Student: A phenylalanine on one strand of this target, a PRC-barrel domain-containing protein from Thermogymnomonas acidicola, lies among several side chains of a nanobody binder.

The target sequence is: MKKFVSDLLKKSVATSDGTVVGSVENLRIDQSSGELKSIVVQPTRGMKLLDPSTEGEFERDPDGRYLIPIALMRSFRDICVVDVKIQQKQ

The starting nanobody is: QVQLVESGGGLVQAGGSLRLSCAASGNIFGLNIMGWYRQTPGSQRELVATINAYDGKYAGNTNYVDSVKGRFTISGDNAKNTVYLQMSSLKPEDTAVYYCNLDRLDTSYLEIDEYWGQGTQVTVSS

Modelled complex:
């Protein structure tokens, strides 16, 4: 059965160990290629998402949402599982 | 439009090894999460292992259920569009039908697809 990537909208986003880190707020298309390259994640309050390769914080938009590359997704059936590290403030 | 063909199942004594193969045909670009699930009668399918491929290249991002860690290894062969499950130190509890699975996110057509193989029996005798 085929579904559209818009079905990802509002799904919970979690790490592989099951920690919920936010939800899919939007999808971002790369203008030059026309391809979906990132999901836009509304983070759980106080959550920082870190790129496992650089250990730096992922890019954020002006509203504080994270741009997470599609290549880091490990599952997208029921929830979106992503390969990210977390740091919870306070 | 993707077909999955499994092979490599069979009967093996406890402590032995088997290698399962899953060959994919058709368009594999985009994000592909390939892997293996297993099922015994009366139970739901359970995840065994997955490996991610992005634009047809397996990057080594793997995931395993705890009961197989250290015994099973999933890997991919980009040239053959094939994923392997190397199963070692097999136990009678590993007896199941093993299903190849592909969850695909097509980044160009913006579609999500799910594909399954027909399954291959693995039987581990004591």
């Amino acid at each position: 059965m085929k579904k559209f990537v818009s079905d990802l909208l509002k799904k919970s986003v979690a790490t592989s160990d099951g920690t919920v880190v936010g939800s899919v707020e939007n999808l971002r298309i790369d203008q030059s290629s026309g391809e979906l390259k990132s999901i836009v994640v509304q983070p759980t309050r106080g959550m920082k998402l870190l790129d496992p390769s650089t250990e730096g914080e992922f890019e954020r938009d002006p509203d504080g949402r994270y741009l997470i590359p599609i290549a880091l997704m490990r599952s997208f059936r029921d929830i979106c599982v992503v390969d990210v590290k977390i740091q919870q403030k306070q | 439009q993707v077909q999955l063909v499994e092979s490599g199942g069979g009967l093996v004594q406890a402590g032995g090894s088997l290698r399962l193969s899953c060959a994919a045909s058709g368009n594999i670009f985009g994000l592909n999460i390939m892997g293996w699930y297993r099922q015994t009668p009366g139970s739901q399918r359970e995840l065994v292992a997955t490996i991610n491929a992005y634009d047809g290249k397996y990057a080594g991002n793997t995931n395993y259920v705890d009961s197989v860690k250290g015994r099973f290894t999933i890997s991919g062969d980009n040239a053959k569009n094939t994923v392997y499950l190397q199963m070692s130190s097999l136990k009678p509890e590993d007896t199941a039908v093993y299903y190849c699975n592909l969850d695909r996110l097509d980044t160009s057509y913006l579609e999500i697809d799910e594909y399954w193989g027909q399954g291959t029996q693995v039987t581990v005798s004591s």

What surrounds that phenylalanine?

Tutor: It is F76, numbering each chain sequentially rather than by an antibody scheme. The target's V5, L8, L36, I70 and M73 extend the hydrophobic surface, bordered by charged E35, R74 and R77. All structures and outcomes here come from computational predictions of the interface, not from measurements. Each step alters the parent sequence, meaning the best design so far.

Student: What does the binder's L31W+L105Y+D113F do? In CDR1, L31 touches the target's M73 and F76; in CDR3, L105 touches V5, L36 and F76, and D113 touches K2.

Tutor: It scores far below the parent sequence, with no reliable binding pose. The rings may crowd the interface, but their effects cannot be separated.

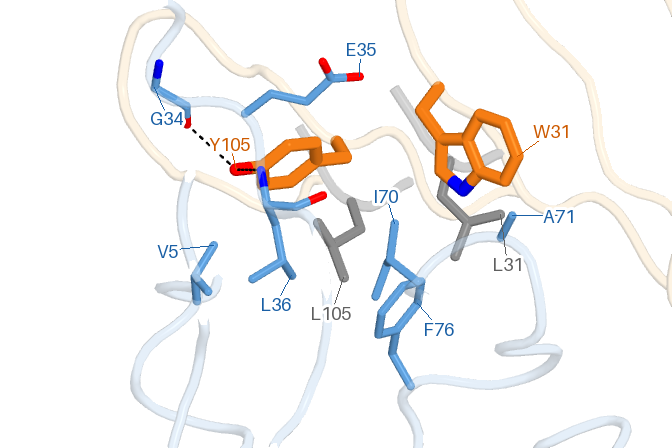
L105Y+L31W near target V5, L36 and F76, with old side chains gray, new ones orange and target residues blue. Here and below, any dashes link polar atoms that lie close in one sampled model; only those that persist from model to model count as bonds in the text.

Student: And D103I+L110V? D103 touches target F76 and salt-bridges R77, while L110 rests against V5 and I29, bonding backbone to backbone with V5.

Tutor: That ranks far lower, and its placement is uncertain. Losing a charge pair or shortening the leucine could be responsible.

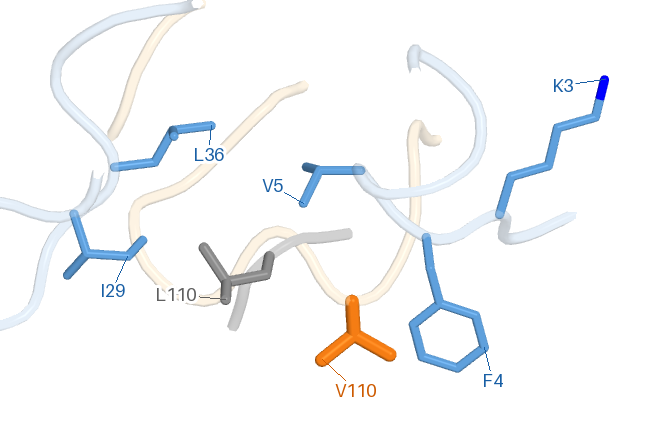
L110V on the parent's pose, near target V5, I29 and L36.

Student: What about N52R+E111Y+I112Y? In CDR2, N52 hydrogen-bonds to the target's M73 backbone and touches R74. E111 pairs with K2 and touches F4; I112 meets K3, V5, L8 and F76.

Tutor: This ranks higher and becomes the parent sequence. R52 bonds to the target backbone at A71, L72 and M73 and salt-bridges D83, despite nearby positive R74. Y112 keeps a backbone bond to K3 and adds F4 and D7, while Y111 simply leans on K2. The longer reach at 52 and 112 plausibly outweighs the salt bridges lost from binder positions 111 and 114.

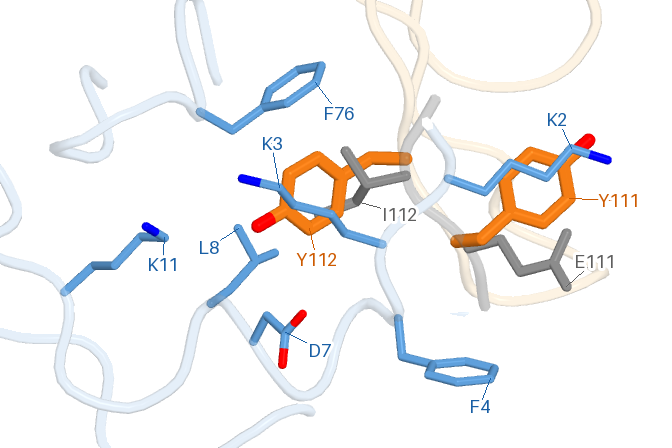
I112Y+E111Y beside target K2, K3, F4, D7 and F76.

Student: How does S108N+L110V+Y111M fare? S108 grazes target E35, L110 contacts V5, I29 and L36, and Y111 contacts K2.

Tutor: It is expected to be a much weaker binder, with no dependable pose. L110V recurs, suggesting valine is too short there, though it never appears alone.

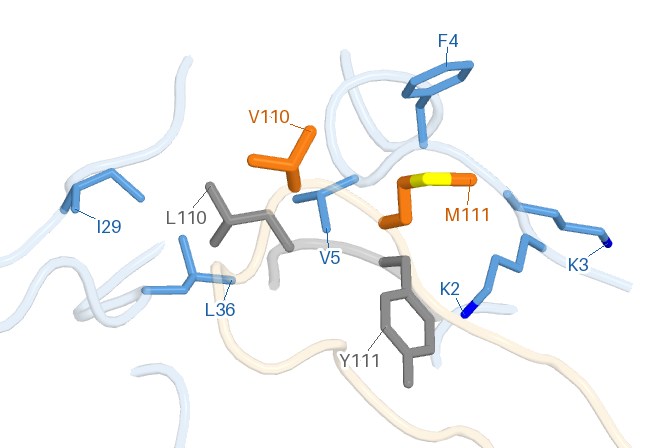
L110V+Y111M near target K2, V5 and I29.

Student: And L105M+S108Y? L105 now lies against target V5, I70 and F76, and S108 hardly reaches E35.

Tutor: The pair is predicted to stabilize the complex and is carried forward. M105 adds target M73, perhaps because its flexible chain follows the hydrophobic surface. Y108 lies against E35 and hydrogen-bonds to it, and the binder's Y54 and T107 also gain bonds to that carboxylate. Either substitution could account for the gain.

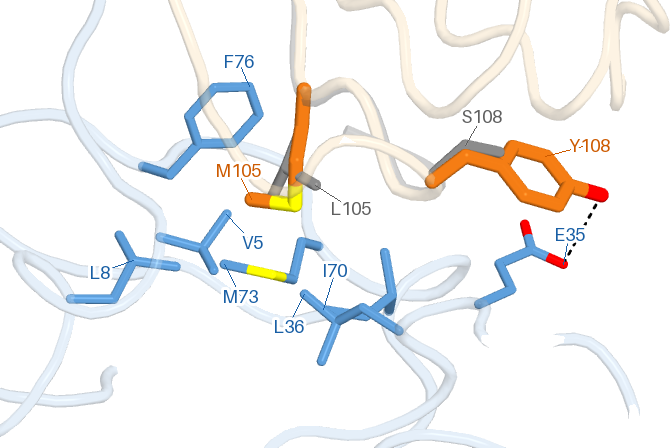
L105M+S108Y among target V5, E35, M73 and F76.

Student: What of M105E+Y111I? M105 sits among target V5, I70, M73 and F76, with Y111 against K2.

Tutor: It ranks far lower, and no trustworthy pose emerges. Burying a carboxylate among hydrophobic side chains is the likely cost.

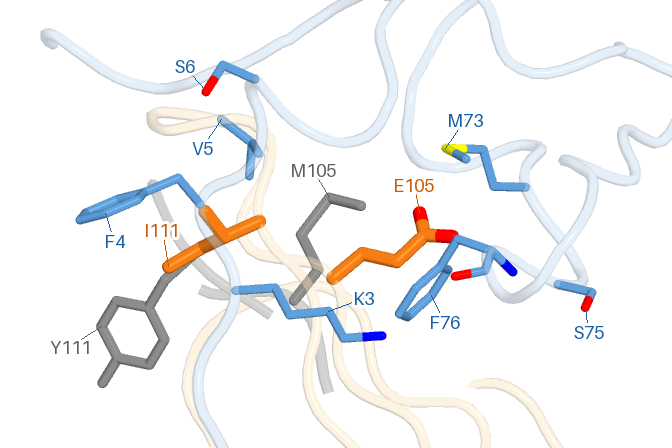
M105E+Y111I on the parent's pose, near target F4, V5, M73 and F76.

Student: Take T107H+E114Q. T107 hydrogen-bonds to target E35 and the L36 backbone, while E114 only brushes R77.

Tutor: That scores below the parent sequence. H107 keeps the backbone bond and touches I70, but neither it nor the binder's Y54 bonds to E35. Q114 remains marginal, so the disturbed bonding around E35 seems the better explanation.

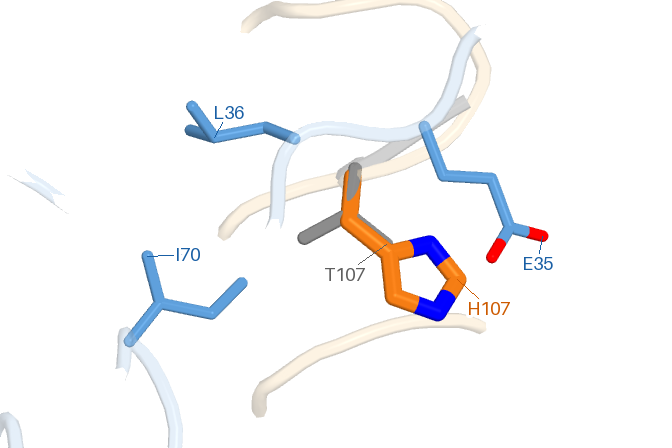
T107H beside target E35, L36 and I70.

Student: And Y108S+L110D, where Y108 bonds to target E35 and L110 nestles against V5, I29 and L36?

Tutor: This is predicted to destabilize the complex greatly, leaving its geometry uncertain. It removes the ring beside E35 and puts charge at a hydrophobic spot, and both may matter.

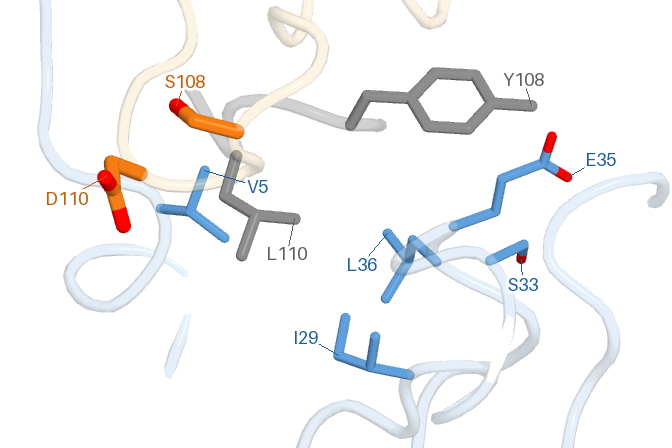
L110D+Y108S near target V5, I29, E35 and L36.

Student: What happens with M105F+L110N? Both old residues touch target V5, with M105 also reaching I70, M73 and F76, and L110 reaching I29 and L36.

Tutor: The variant ranks far lower and cannot be placed reliably. Asparagine may be too polar at 110, or phenylalanine too rigid at 105.

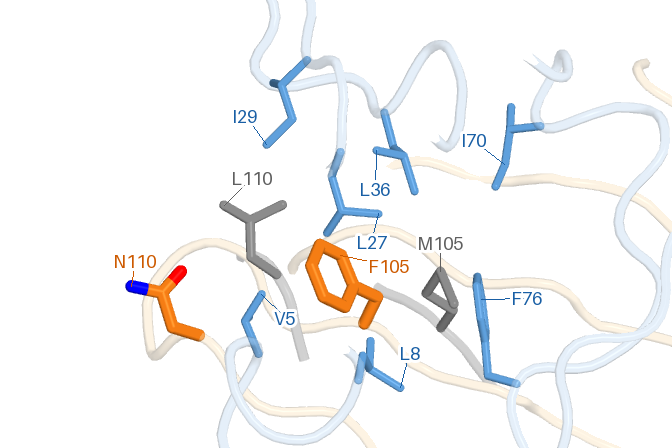
M105F+L110N among target V5, I29, I70 and F76.

Student: Consider N101E+D103Y. N101 hydrogen-bonds to target R77, and D103 salt-bridges it while touching F76.

Tutor: It is expected to be a weaker binder. E101 takes over the salt bridge, and Y103 contacts F76 and R77 and bonds to the F76 backbone. Those contacts don't explain the drop, but binder M105 loses M73 and Y112 loses L8, so the ring may displace its neighbors.

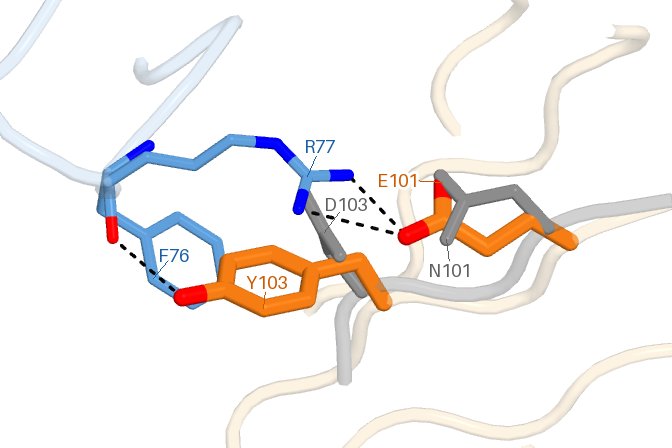
D103Y+N101E beside target F76 and R77.

Student: And L31S+Y54F? L31 rests on target I70 and F76; Y54 bonds to E35 and touches A71.

Tutor: It scores far below the parent sequence. S31 only skims I70 and A71, and F54 has no lasting contact. Serine probably covers too little hydrophobic surface, while phenylalanine lacks the hydroxyl that bonds to E35.

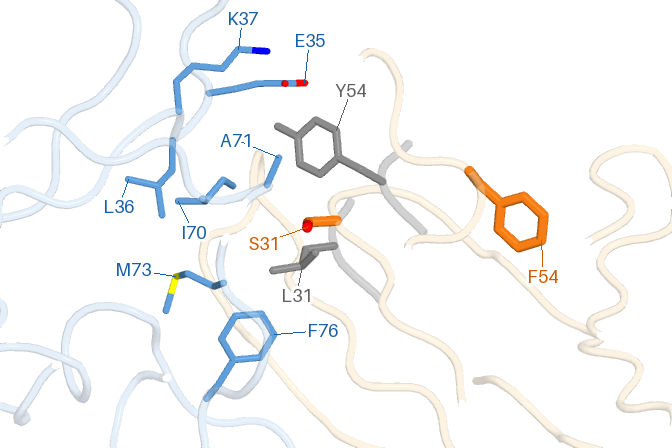
L31S+Y54F near target E35, I70, A71 and F76.

Student: How about T107R+Y112W? T107 bonds to target E35 and L36, and Y112 contacts K3, F4, V5, D7, L8 and F76.

Tutor: Together they are predicted to destabilize the complex substantially. R107 salt-bridges E35, but binder Y108 loses its bond there. W112 retains K3 and F76 and reaches R77, giving up F4, V5, D7 and L8. Tryptophan may not fit the space tyrosine fills.

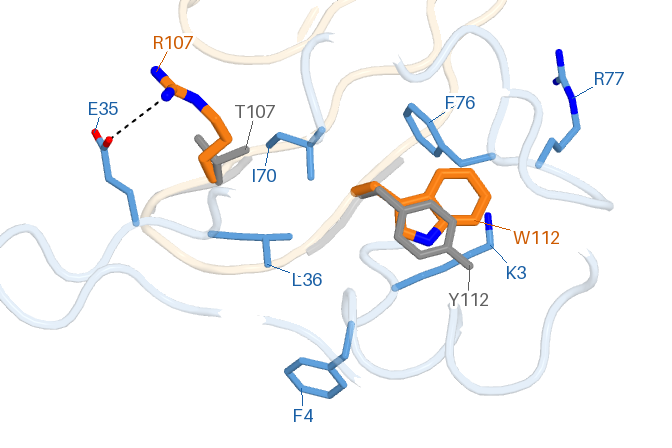
Y112W+T107R near target K3, E35, F76 and R77.

Student: What does R52N+Y112R do? R52 holds the target's A71 to M73 backbone and D83, while Y112 spans the N-terminal segment and F76.

Tutor: It ranks lower. N52 still bonds to A71 and M73 but loses L72 and D83. R112 bonds to the F76 backbone, yet loses F4, V5 and D7 and approaches positive K3 and K11. Lost contact and repulsion could both contribute.

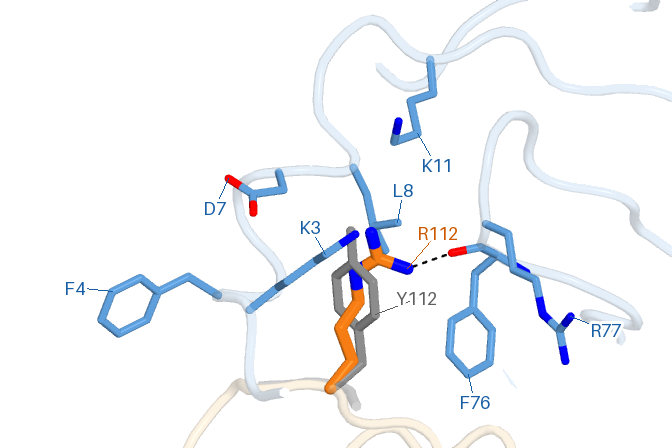
Y112R near target K3, L8, K11 and F76.

Student: And Y54M+M105E? Y54 meets target E35 and A71, and M105 meets V5, I70, M73 and F76.

Tutor: A much weaker binder is expected, with no credible pose. This echoes the earlier M105E step and suggests charge is unwelcome there, although losing the Y54 hydroxyl may also count.

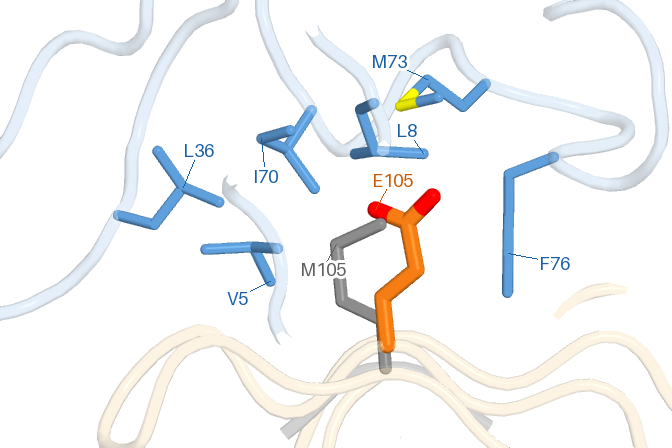
M105E on the parent's pose, among target V5, I70, M73 and F76.

Student: What about I33D+R52V+M105V? I33 touches target R74 and F76, R52 engages A71 to M73 and D83, and M105 occupies the hydrophobic patch.

Tutor: That scores far below the parent sequence, and its arrangement is unresolved. The valines probably lack reach, and aspartate seems a poor partner for the F76 ring.

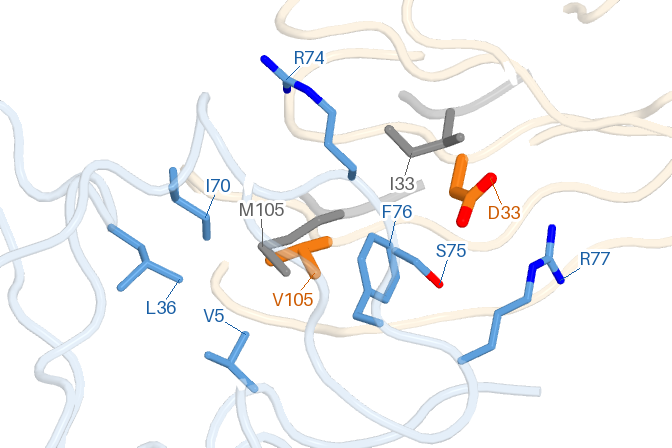
M105V+I33D near target V5, I70, R74 and F76.

Student: Suppose the step is R52L+Y54W. R52 has those backbone bonds and the bridge to target D83; Y54 contacts E35 and A71.

Tutor: The result ranks lower. L52 scarcely reaches A71, M73 and R74, while W54 lies on I70 without bonding to E35. Binder Y108 also loses its E35 bond. Hydrophobic bulk apparently doesn't replace these polar links.

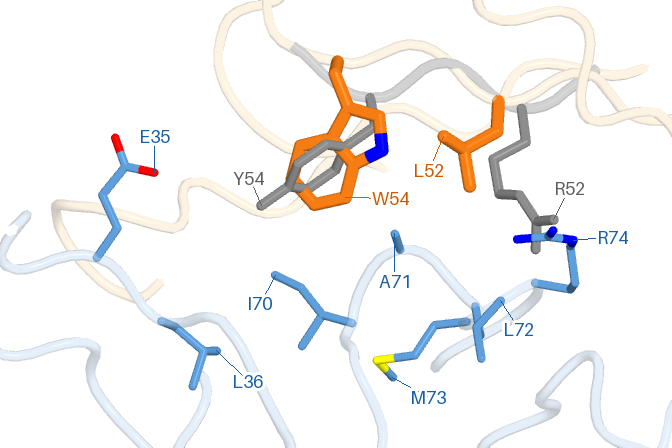
R52L+Y54W near target E35, I70, A71 and M73.

Student: And R52G+Y112R, with R52 again on the target's backbone and D83, and Y112 between the N-terminal segment and F76?

Tutor: It ranks far lower. G52 makes no stable contact; R112 touches V5, L8 and F76 and bonds to the K3 and F76 backbones. Binder Y54 and Y108 lose their E35 bonds. Only position 52 differs from R52N+Y112R, so the larger drop suggests that a hydrogen-bonding side chain matters there, or that glycine loosens the loop.

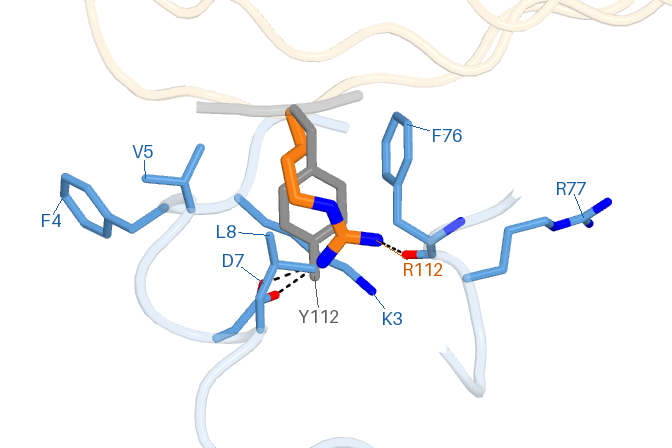
Y112R beside target K3, V5, L8 and F76.

Student: What of D103N+E114D? D103 touches target F76 and salt-bridges R77, which E114 hardly reaches.

Tutor: This scores above the parent sequence and replaces it. N103 stays against F76 and bonds to its backbone, while D114 supplies the R77 salt bridge. Target I70 now touches binder T107 instead of M105. An amide can donate a hydrogen bond where a carboxylate cannot, so the pair plausibly adds a bond while keeping R77 paired.

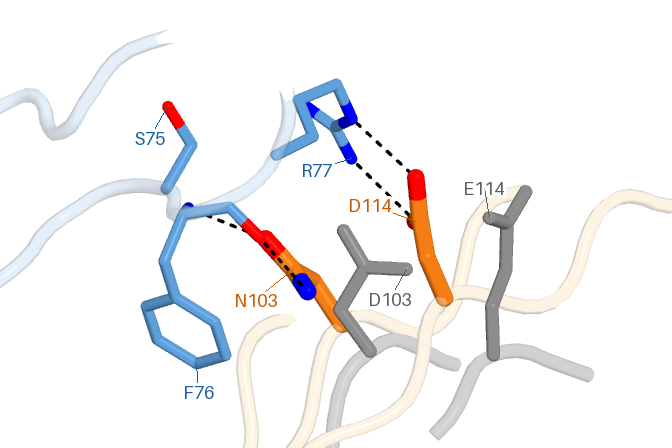
D103N+E114D beside target S75, F76 and R77.

Student: And N103D+T107K+Y112I? N103 bonds to target F76, T107 contacts E35, L36 and I70, and Y112 covers K3, F4, V5, D7, L8 and F76.

Tutor: It is expected to be a far weaker binder. D103 salt-bridges R77 and K107 salt-bridges E35, but the I112 side chain reaches only V5, L8 and F76, and binder Y54 loses its E35 bond. The added charge pairs apparently don't compensate.

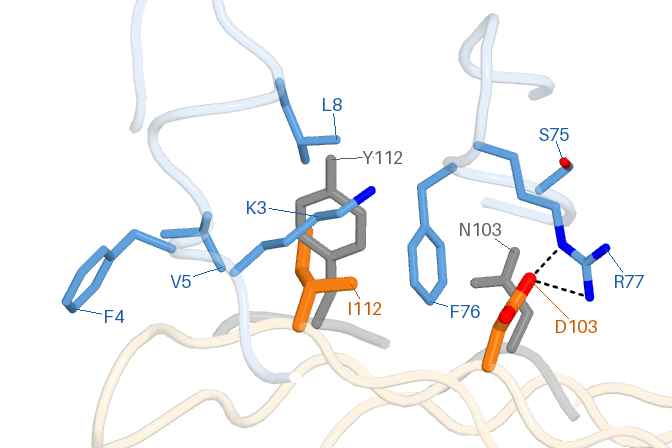
Y112I+N103D near target V5, L8, F76 and R77.

Student: Which design ranks highest overall?

Tutor: The one combining N52R+E111Y+I112Y, L105M+S108Y and D103N+E114D. It scores far above the start, with a confidently predicted interface.

Its sequence is: QVQLVESGGGLVQAGGSLRLSCAASGNIFGLNIMGWYRQTPGSQRELVATIRAYDGKYAGNTNYVDSVKGRFTISGDNAKNTVYLQMSSLKPEDTAVYYCNLNRMDTYYLYYDDYWGQGTQVTVSS

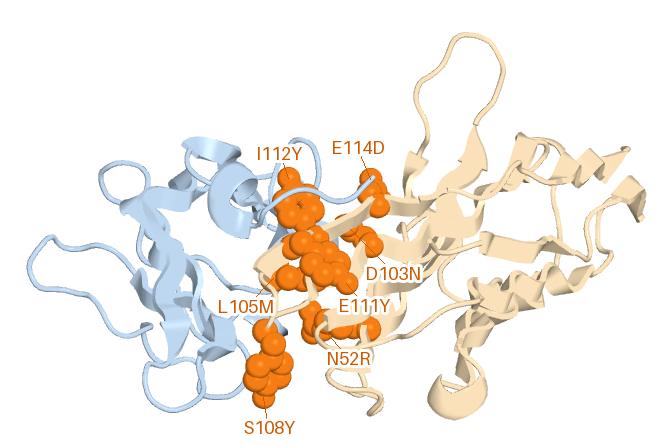
The whole final complex, with the target pale blue, the binder pale orange and side chains that differ from the start as orange spheres.

Student: So what does this target want from a binder?

Tutor: The substitutions come in groups, so individual preferences are inferences. The predictions favor hydrophobic cover around the target's F76 and V5, from the binder's L31, I33, flexible M105, L110 and Y112, with 110 and 112 also pairing with the target's N-terminal backbone.

Around that core, they favor well-placed polar groups: arginine at 52 for the target's A71 to M73 backbone and D83, hydroxyls at 54, 107 and 108 for E35, an amide at 103 for the F76 backbone, and aspartate at 114 for R77.

They disfavor designs with charge or aromatic rings at 105, shorter or polar residues at 110, polar replacements at 31 or 33, or no side-chain hydrogen bonds at 52 and 54. They also favor keeping tyrosine at 112 over tryptophan, arginine or isoleucine, even when those variants bring an extra salt bridge elsewhere.